# Designing a minibinder against a four-helix bundle protein

The target is a four-helix bundle protein from the Bacteroidota/Chlorobiota group, possibly one domain of a longer chain.

Target sequence: MGNKVEKFEDLNVWQNAIDLCVTINISFKECKDFSFRDQIYRASVSVPSNIAEGFERQYNKEFIHFLFIAKGSIAEVRTQLIIASKLNYLKNDEYLDLLENSKKISAQLFQLIKTRKEKFN

Starting binder, 80 residues: VSDEFGAGITRRDFAERFRAAARYVAEQYRRRNGPGEPVREMQKIAARSVFRELIGDFGDAAPENVAYLERALEEFLESL

Folding the sequences together gives this model.
Amino acid sequence: MGNKVEKFEDLNVWQNAIDLCVTINISFKECKDFSFRDQIYRASVSVPSNIAEGFERQYNKEFIHFLFIAKGSIAEVRTQLIIASKLNYLKNDEYLDLLENSKKISAQLFQLIKTRKEKFN
Amino acid sequence: VSDEFGAGITRRDFAERFRAAARYVAEQYRRRNGPGEPVREMQKIAARSVFRELIGDFGDAAPENVAYLERALEEFLESL
């Protein structure tokens, strides 16, 4: 499914980051802490947004720059997930699933950074 | 001792990438919550999380390079 990449929507990591945003929005639907809900959702949106912005840039160094920013955003999402778990805002199975997905996205971002450094410098 | 950190990235390049990512995240917190001690503490937690996220991909880094990068983290935290 990612054999040919012509637009950022074709990137598996972008697709997974979008799915994470949607899952976060759904998982916090009943959370009464509205400012926390807003904060984690916006942090999650930053992940695919930075991937897409980097992809649309002309130079490979710019894409790599935005991929590192996206990795920082995914770390922020993971921090907020841990806080949400400690505040009992999430069921344990929802927390573990979101945490695993965030780790998968981070690994995909690193792999993409490596590929771009090695092939396009 | 080599300053190569991995994947074609020097420790200096890594520190630059870390600062950019951590500043982005810290500025999101400030923009949403304004200034104040609770926000600063969250910014520090977030910056440490960004650091661990990025450095975790380079598990075999030489101790000298890790120490260099830990100083970059400390300097960033002081700047908040």

The site is helical. It combines nonpolar target residues (F68, I69, F110) with basic ones (R42, K71, R78, K117) and the acidic E76. The binder covers it with two helices and nearby loops. Everything said here about structure and binding comes from computational prediction, with nothing measured.

Each round compares a variant with the parent sequence, the best design so far. Residues belong to the binder unless marked as the target's.

## Round 1: D13E

Once D13E is in the sequence, predicted affinity is higher. On helix 1, D13 only grazes target K117, whereas E13 forms a salt bridge with it. The extra methylene probably brings the carboxylate within reach. The replacement joins the parent sequence.

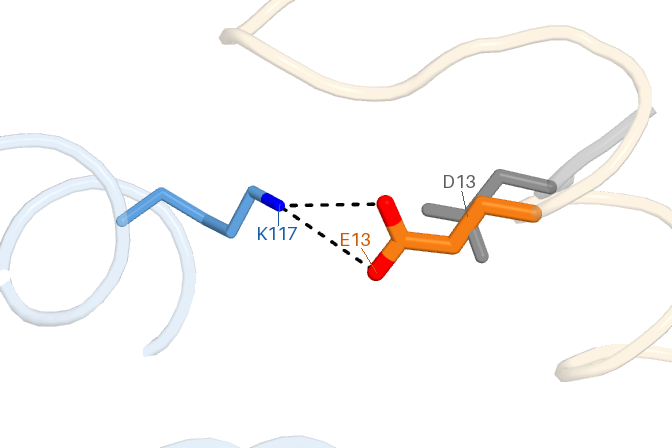
D13E beside target K117, with the old side chain gray, the new one orange and the target blue. Throughout, dashed lines are the polar contacts of just the one model drawn; a bond that most other predictions lack is treated as absent in the text.

## Round 2: R32D and I45D

R32D with I45D appears to impair binding severely in the model. R32 on helix 1 lies against target R42, and I45 on helix 2 skims target T79; the variant has no reliable placement. Aspartate might seem a good partner for arginine, but it is short and a poor helix former. Neither replacement can be blamed separately, and both are dropped.

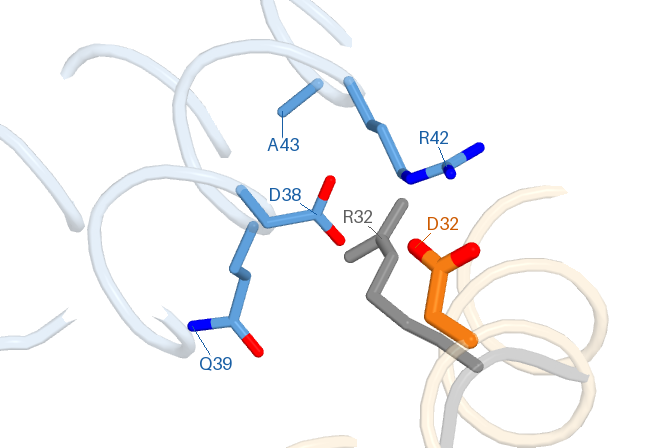
R32D overlaid on the parent pose, near target Q39 and R42.

## Round 3: D57E

Introducing D57E is predicted to leave binding about the same. Either acid at this helix 2 position pairs with target K71 and rests against target F110. Extra length seems tolerable when the charge is preserved. The parent sequence keeps D57.

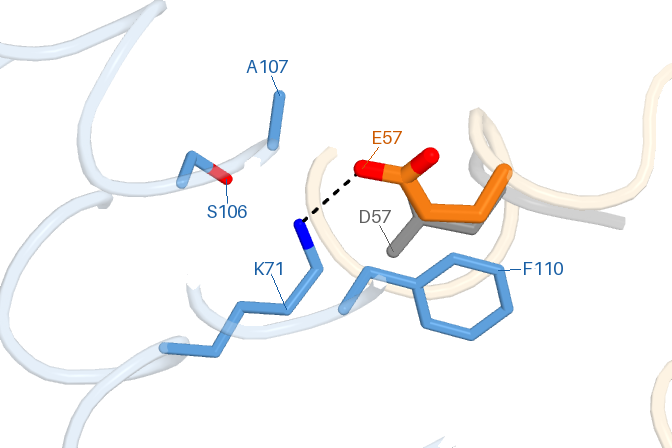
D57E with target K71, S106 and F110.

## Round 4: E53Y

E53Y probably makes a much worse binder, according to the prediction. On helix 2, E53 forms salt bridges with target K71 and R78, hydrogen-bonds to target S106 and contacts target A75. Tyrosine yields no dependable pose, plausibly because a bulky, neutral ring cannot take over that charged network. E53 stays.

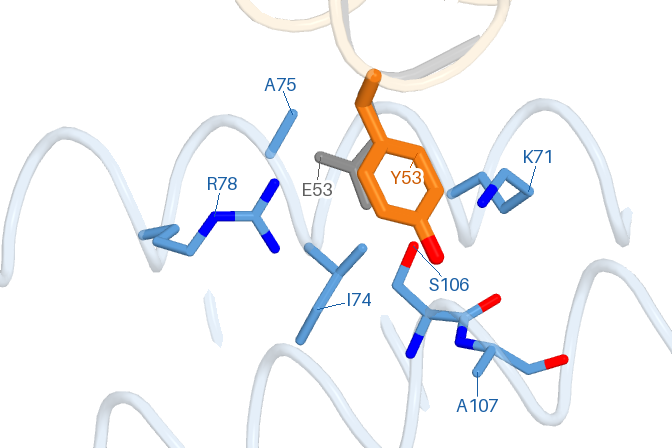
E53Y overlaid on the parent pose, among target K71, A75, R78 and S106.

## Round 5: F58K

With F58K, the modelled binder appears to hold the target far less tightly. F58, in the loop after helix 2, leans on target F110, while the lysine variant cannot be placed with confidence. A charge probably suits this nonpolar contact poorly. The replacement is dropped.

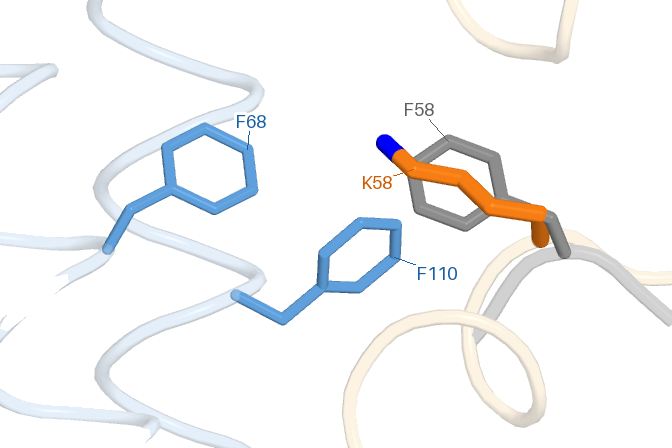
F58K overlaid on the parent pose, near target F68 and F110.

## Round 6: D57V

Assuming the binder acquires D57V, the complex is expected to be far less stable. Valine still touches target K71 and F110 but cannot form the salt bridge. Elsewhere, A7 loses its packing against target K114, as does F58 against target F110. Since glutamate is tolerated, the missing charge is a likely cause. D57 stays.

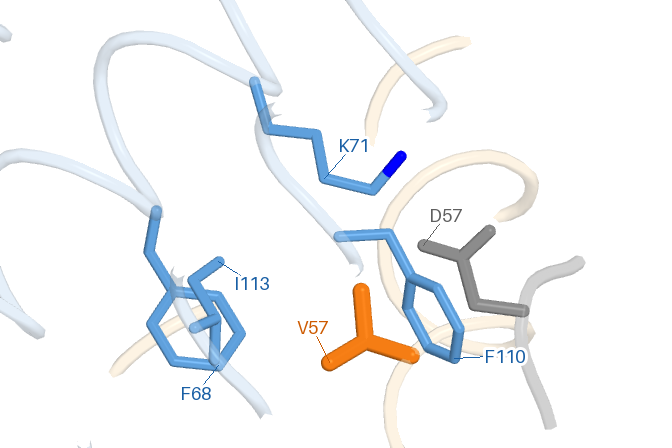
D57V with target F68, K71, F110 and I113.

## Round 7: R17K and A21R

Once R17K and A21R are in helix 1, computed affinity is much lower. R17 lies along target H65 and F68, and A21 lightly touches target F68, I69 and G72. The variant's binding mode is uncertain. Arginine may crowd position 21, or lysine may pack less well at 17; this round cannot separate the two. Neither is kept.

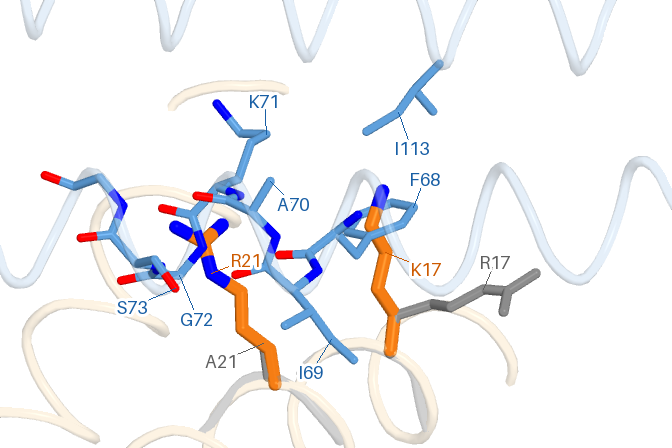
R17K and A21R overlaid on the parent pose, near target F68, I69 and G72.

## Round 8: A21K

A21K appears to impair predicted binding sharply. The methyl group facing target F68, I69 and G72 becomes a long, charged chain, and no convincing pose emerges. The space is probably too tight or too nonpolar, which suggests that A21R could suffice to explain round 7. A21 stays.

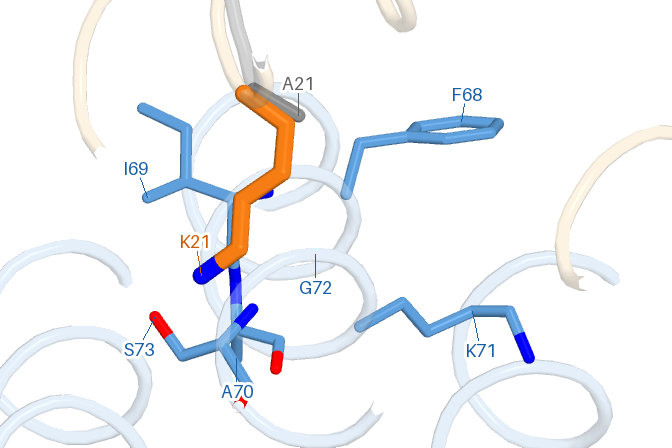
A21K overlaid on the parent pose, facing target F68, I69 and G72.

## Round 9: Y24Q and S49Q

Introducing Y24Q and S49Q is predicted to lower binding greatly. Y24 on helix 1 hydrogen-bonds to target S46 and N50 and sits against target S46 and I69. S49 on helix 2 hydrogen-bonds to target T79. The variant has no trustworthy pose. Glutamine can also make hydrogen bonds, so the lost ring at 24 or added bulk at 49 may be responsible. Both replacements are dropped.

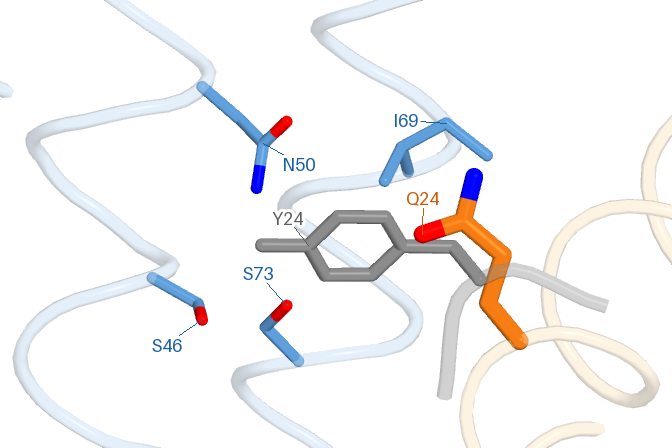
Y24Q with target S46, N50, I69 and S73.

## Round 10: A20P

A20P probably gives a worse binder, as modelled. A20 brushes target H65 and I69, and proline settles against that histidine. The contacts do not explain the decline, but proline lacks a backbone amide hydrogen and may distort helix 1. A20 stays.

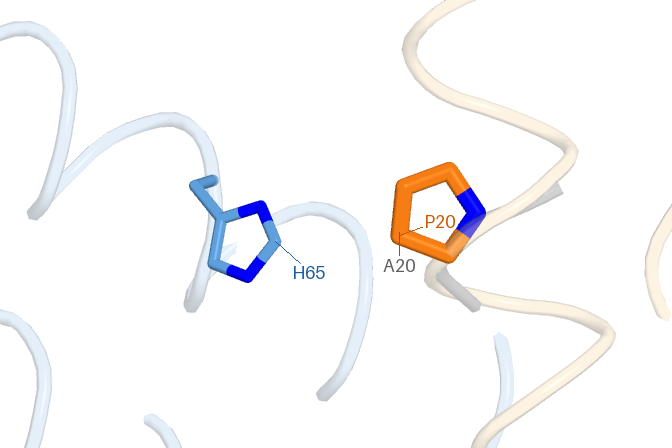
A20P beside target H65.

## Round 11: Y29S

With Y29S, the binder is predicted to bind less tightly. From helix 1, Y29 packs against target Q39 and E76 and hydrogen-bonds to target E76 and Q80. Serine makes no consistent contact, presumably because its hydroxyl cannot span the gap. The parent sequence keeps Y29.

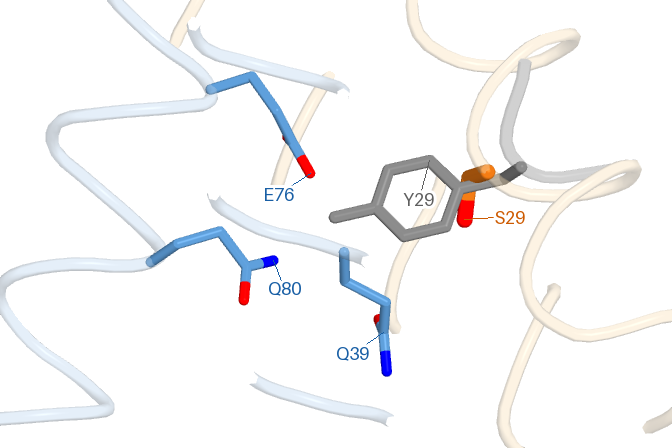
Y29S with target Q39, E76 and Q80.

## Round 12: I9V and D57G

Assuming the binder acquires I9V and D57G, the modelled complex is less stable. In the N-terminal loop, I9 contacts target F68, whereas V9 contacts target K117. G57 gives up the salt bridge to target K71 and hardly reaches target F110, although E53 gains a backbone hydrogen bond with target K71. The lost charge echoes round 6, but either replacement could contribute. Neither is kept.

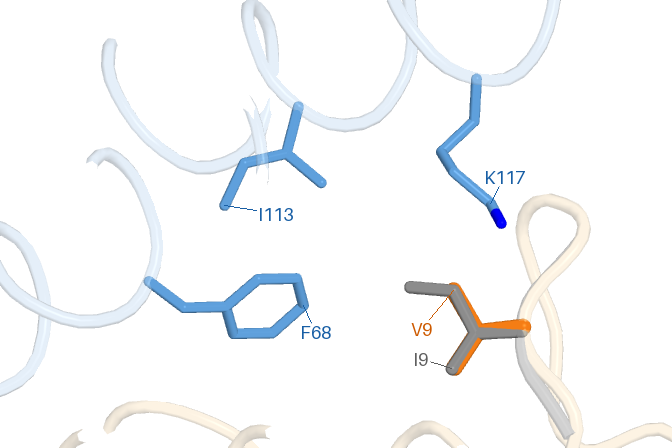
I9V with target F68, I113 and K117.

## Round 13: A46L

Once A46L is in the sequence, expected affinity is higher. On helix 2, A46 scarcely reaches target E76, while leucine packs against target E76 and T79, probably filling unused space. R32 also gains a salt bridge to target E76, and E53 loses its bridge to target K71. A46L joins D13E in the parent sequence.

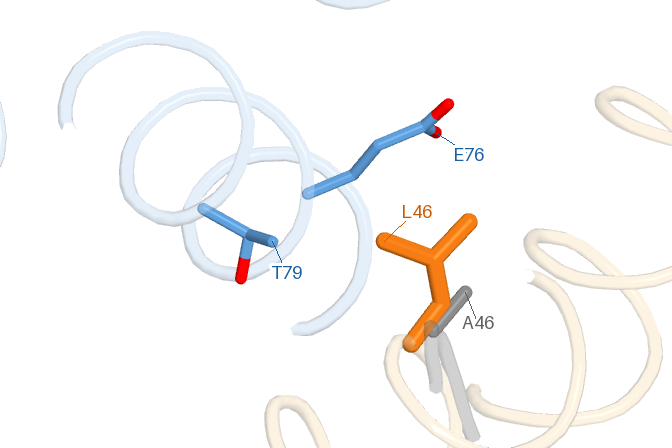
A46L with target E76 and T79.

## Round 14: Y29S and D57F

Y29S with D57F appears to impair computed binding severely. In the current parent sequence, Y29 rests on target Q39, and D57 pairs with target K71 beside target F110. The variant cannot be positioned reliably. Y29S alone is unfavorable in round 11, and removing the acid plausibly adds to the cost. Both are dropped.

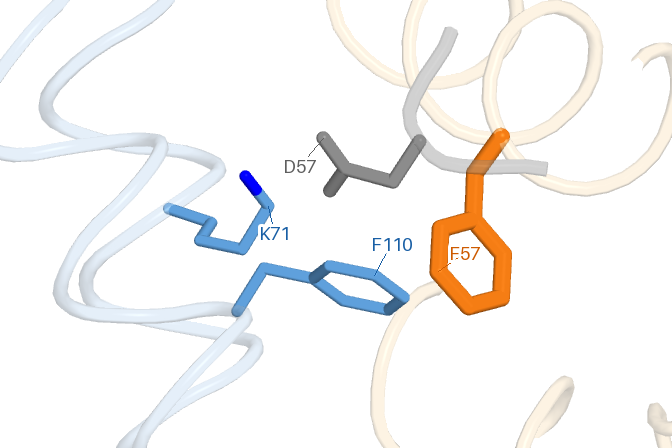
D57F overlaid on the parent pose, near target K71 and F110.

## Round 15: S49A

Introducing S49A is expected to leave binding essentially intact. Alanine loses the hydrogen bond to target T79 and only grazes target A75 and T79, while E53 gains packing against target K71. That hydrogen bond therefore seems dispensable. The parent sequence keeps S49.

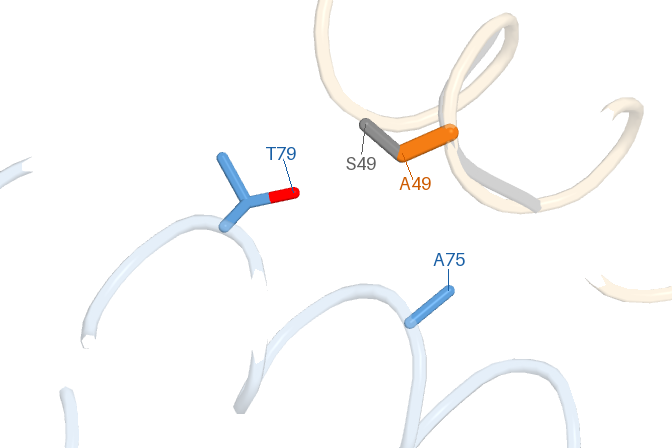
S49A with target A75 and T79.

## Round 16: F5I and G59P

F5I with G59P probably makes a better binder, by prediction. Neither loop position contacts the target consistently before or after, so the contacts offer no explanation. Proline might stiffen the loop after helix 2, but neither replacement is tested alone. Both enter the parent sequence.

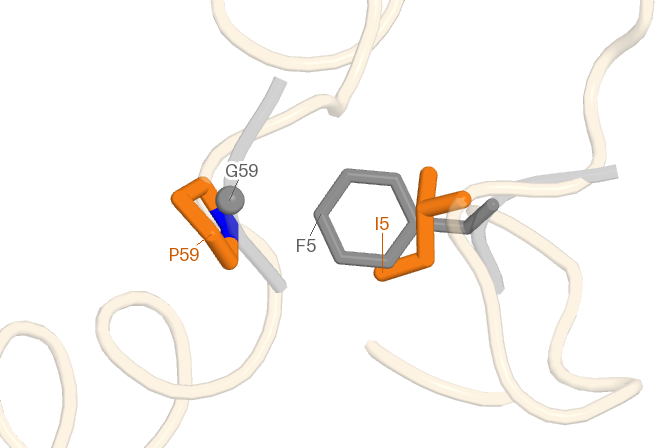
F5I and G59P, with no target residue close enough to be drawn.

## Round 17: F58V

With F58V, the modelled binder appears to bind about as tightly. Valine has only marginal contact with target F110, where phenylalanine packs, and I9 loses its packing against target F68. Set beside F58K, this suggests that nonpolar character matters more here than an aromatic ring. F58 stays.

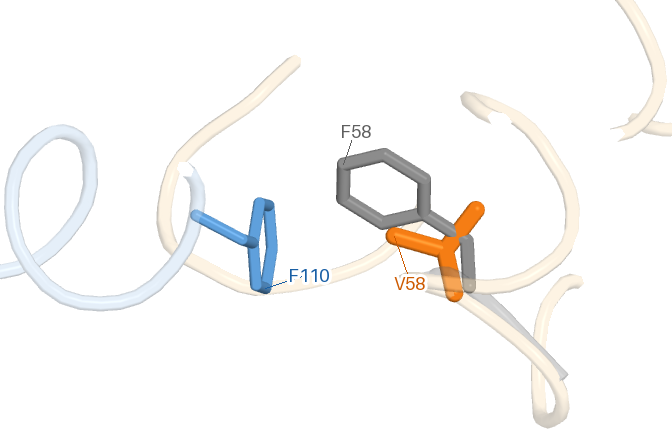
F58V beside target F110.

## The final design and what the target wants

The best design of the series comes from round 16 and carries F5I, D13E, A46L and G59P. It is predicted to bind far better than the start, and its interface is modelled with confidence.

Final sequence: VSDEIGAGITRREFAERFRAAARYVAEQYRRRNGPGEPVREMQKILARSVFRELIGDFPDAAPENVAYLERALEEFLESL

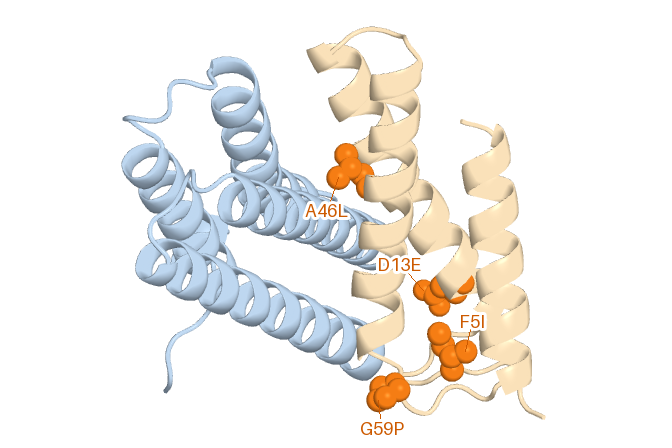
The final complex, with the target pale blue, the binder pale orange and side chains that differ from the start as orange spheres.

The predictions favor acids facing the target's basic residues: E13 for target K117, E53 for target R78, and aspartate or glutamate at 57 for target K71. They also favor side chains that fit the available space: a small alanine at 21, tyrosine at 29 reaching target Q39, leucine at 46 against target E76 and T79, and a nonpolar residue at 58 near target F110. R17, Y24 and R32 make contacts that seem worth preserving, though each is replaced only as part of a pair. Position 49 accepts serine or alanine, and I5 and P59 are favored together.

The same predictions argue against removing the acid at 53 or 57, placing lysine at 21 or 58, shortening 29 to serine, or interrupting helix 1 with proline at 20.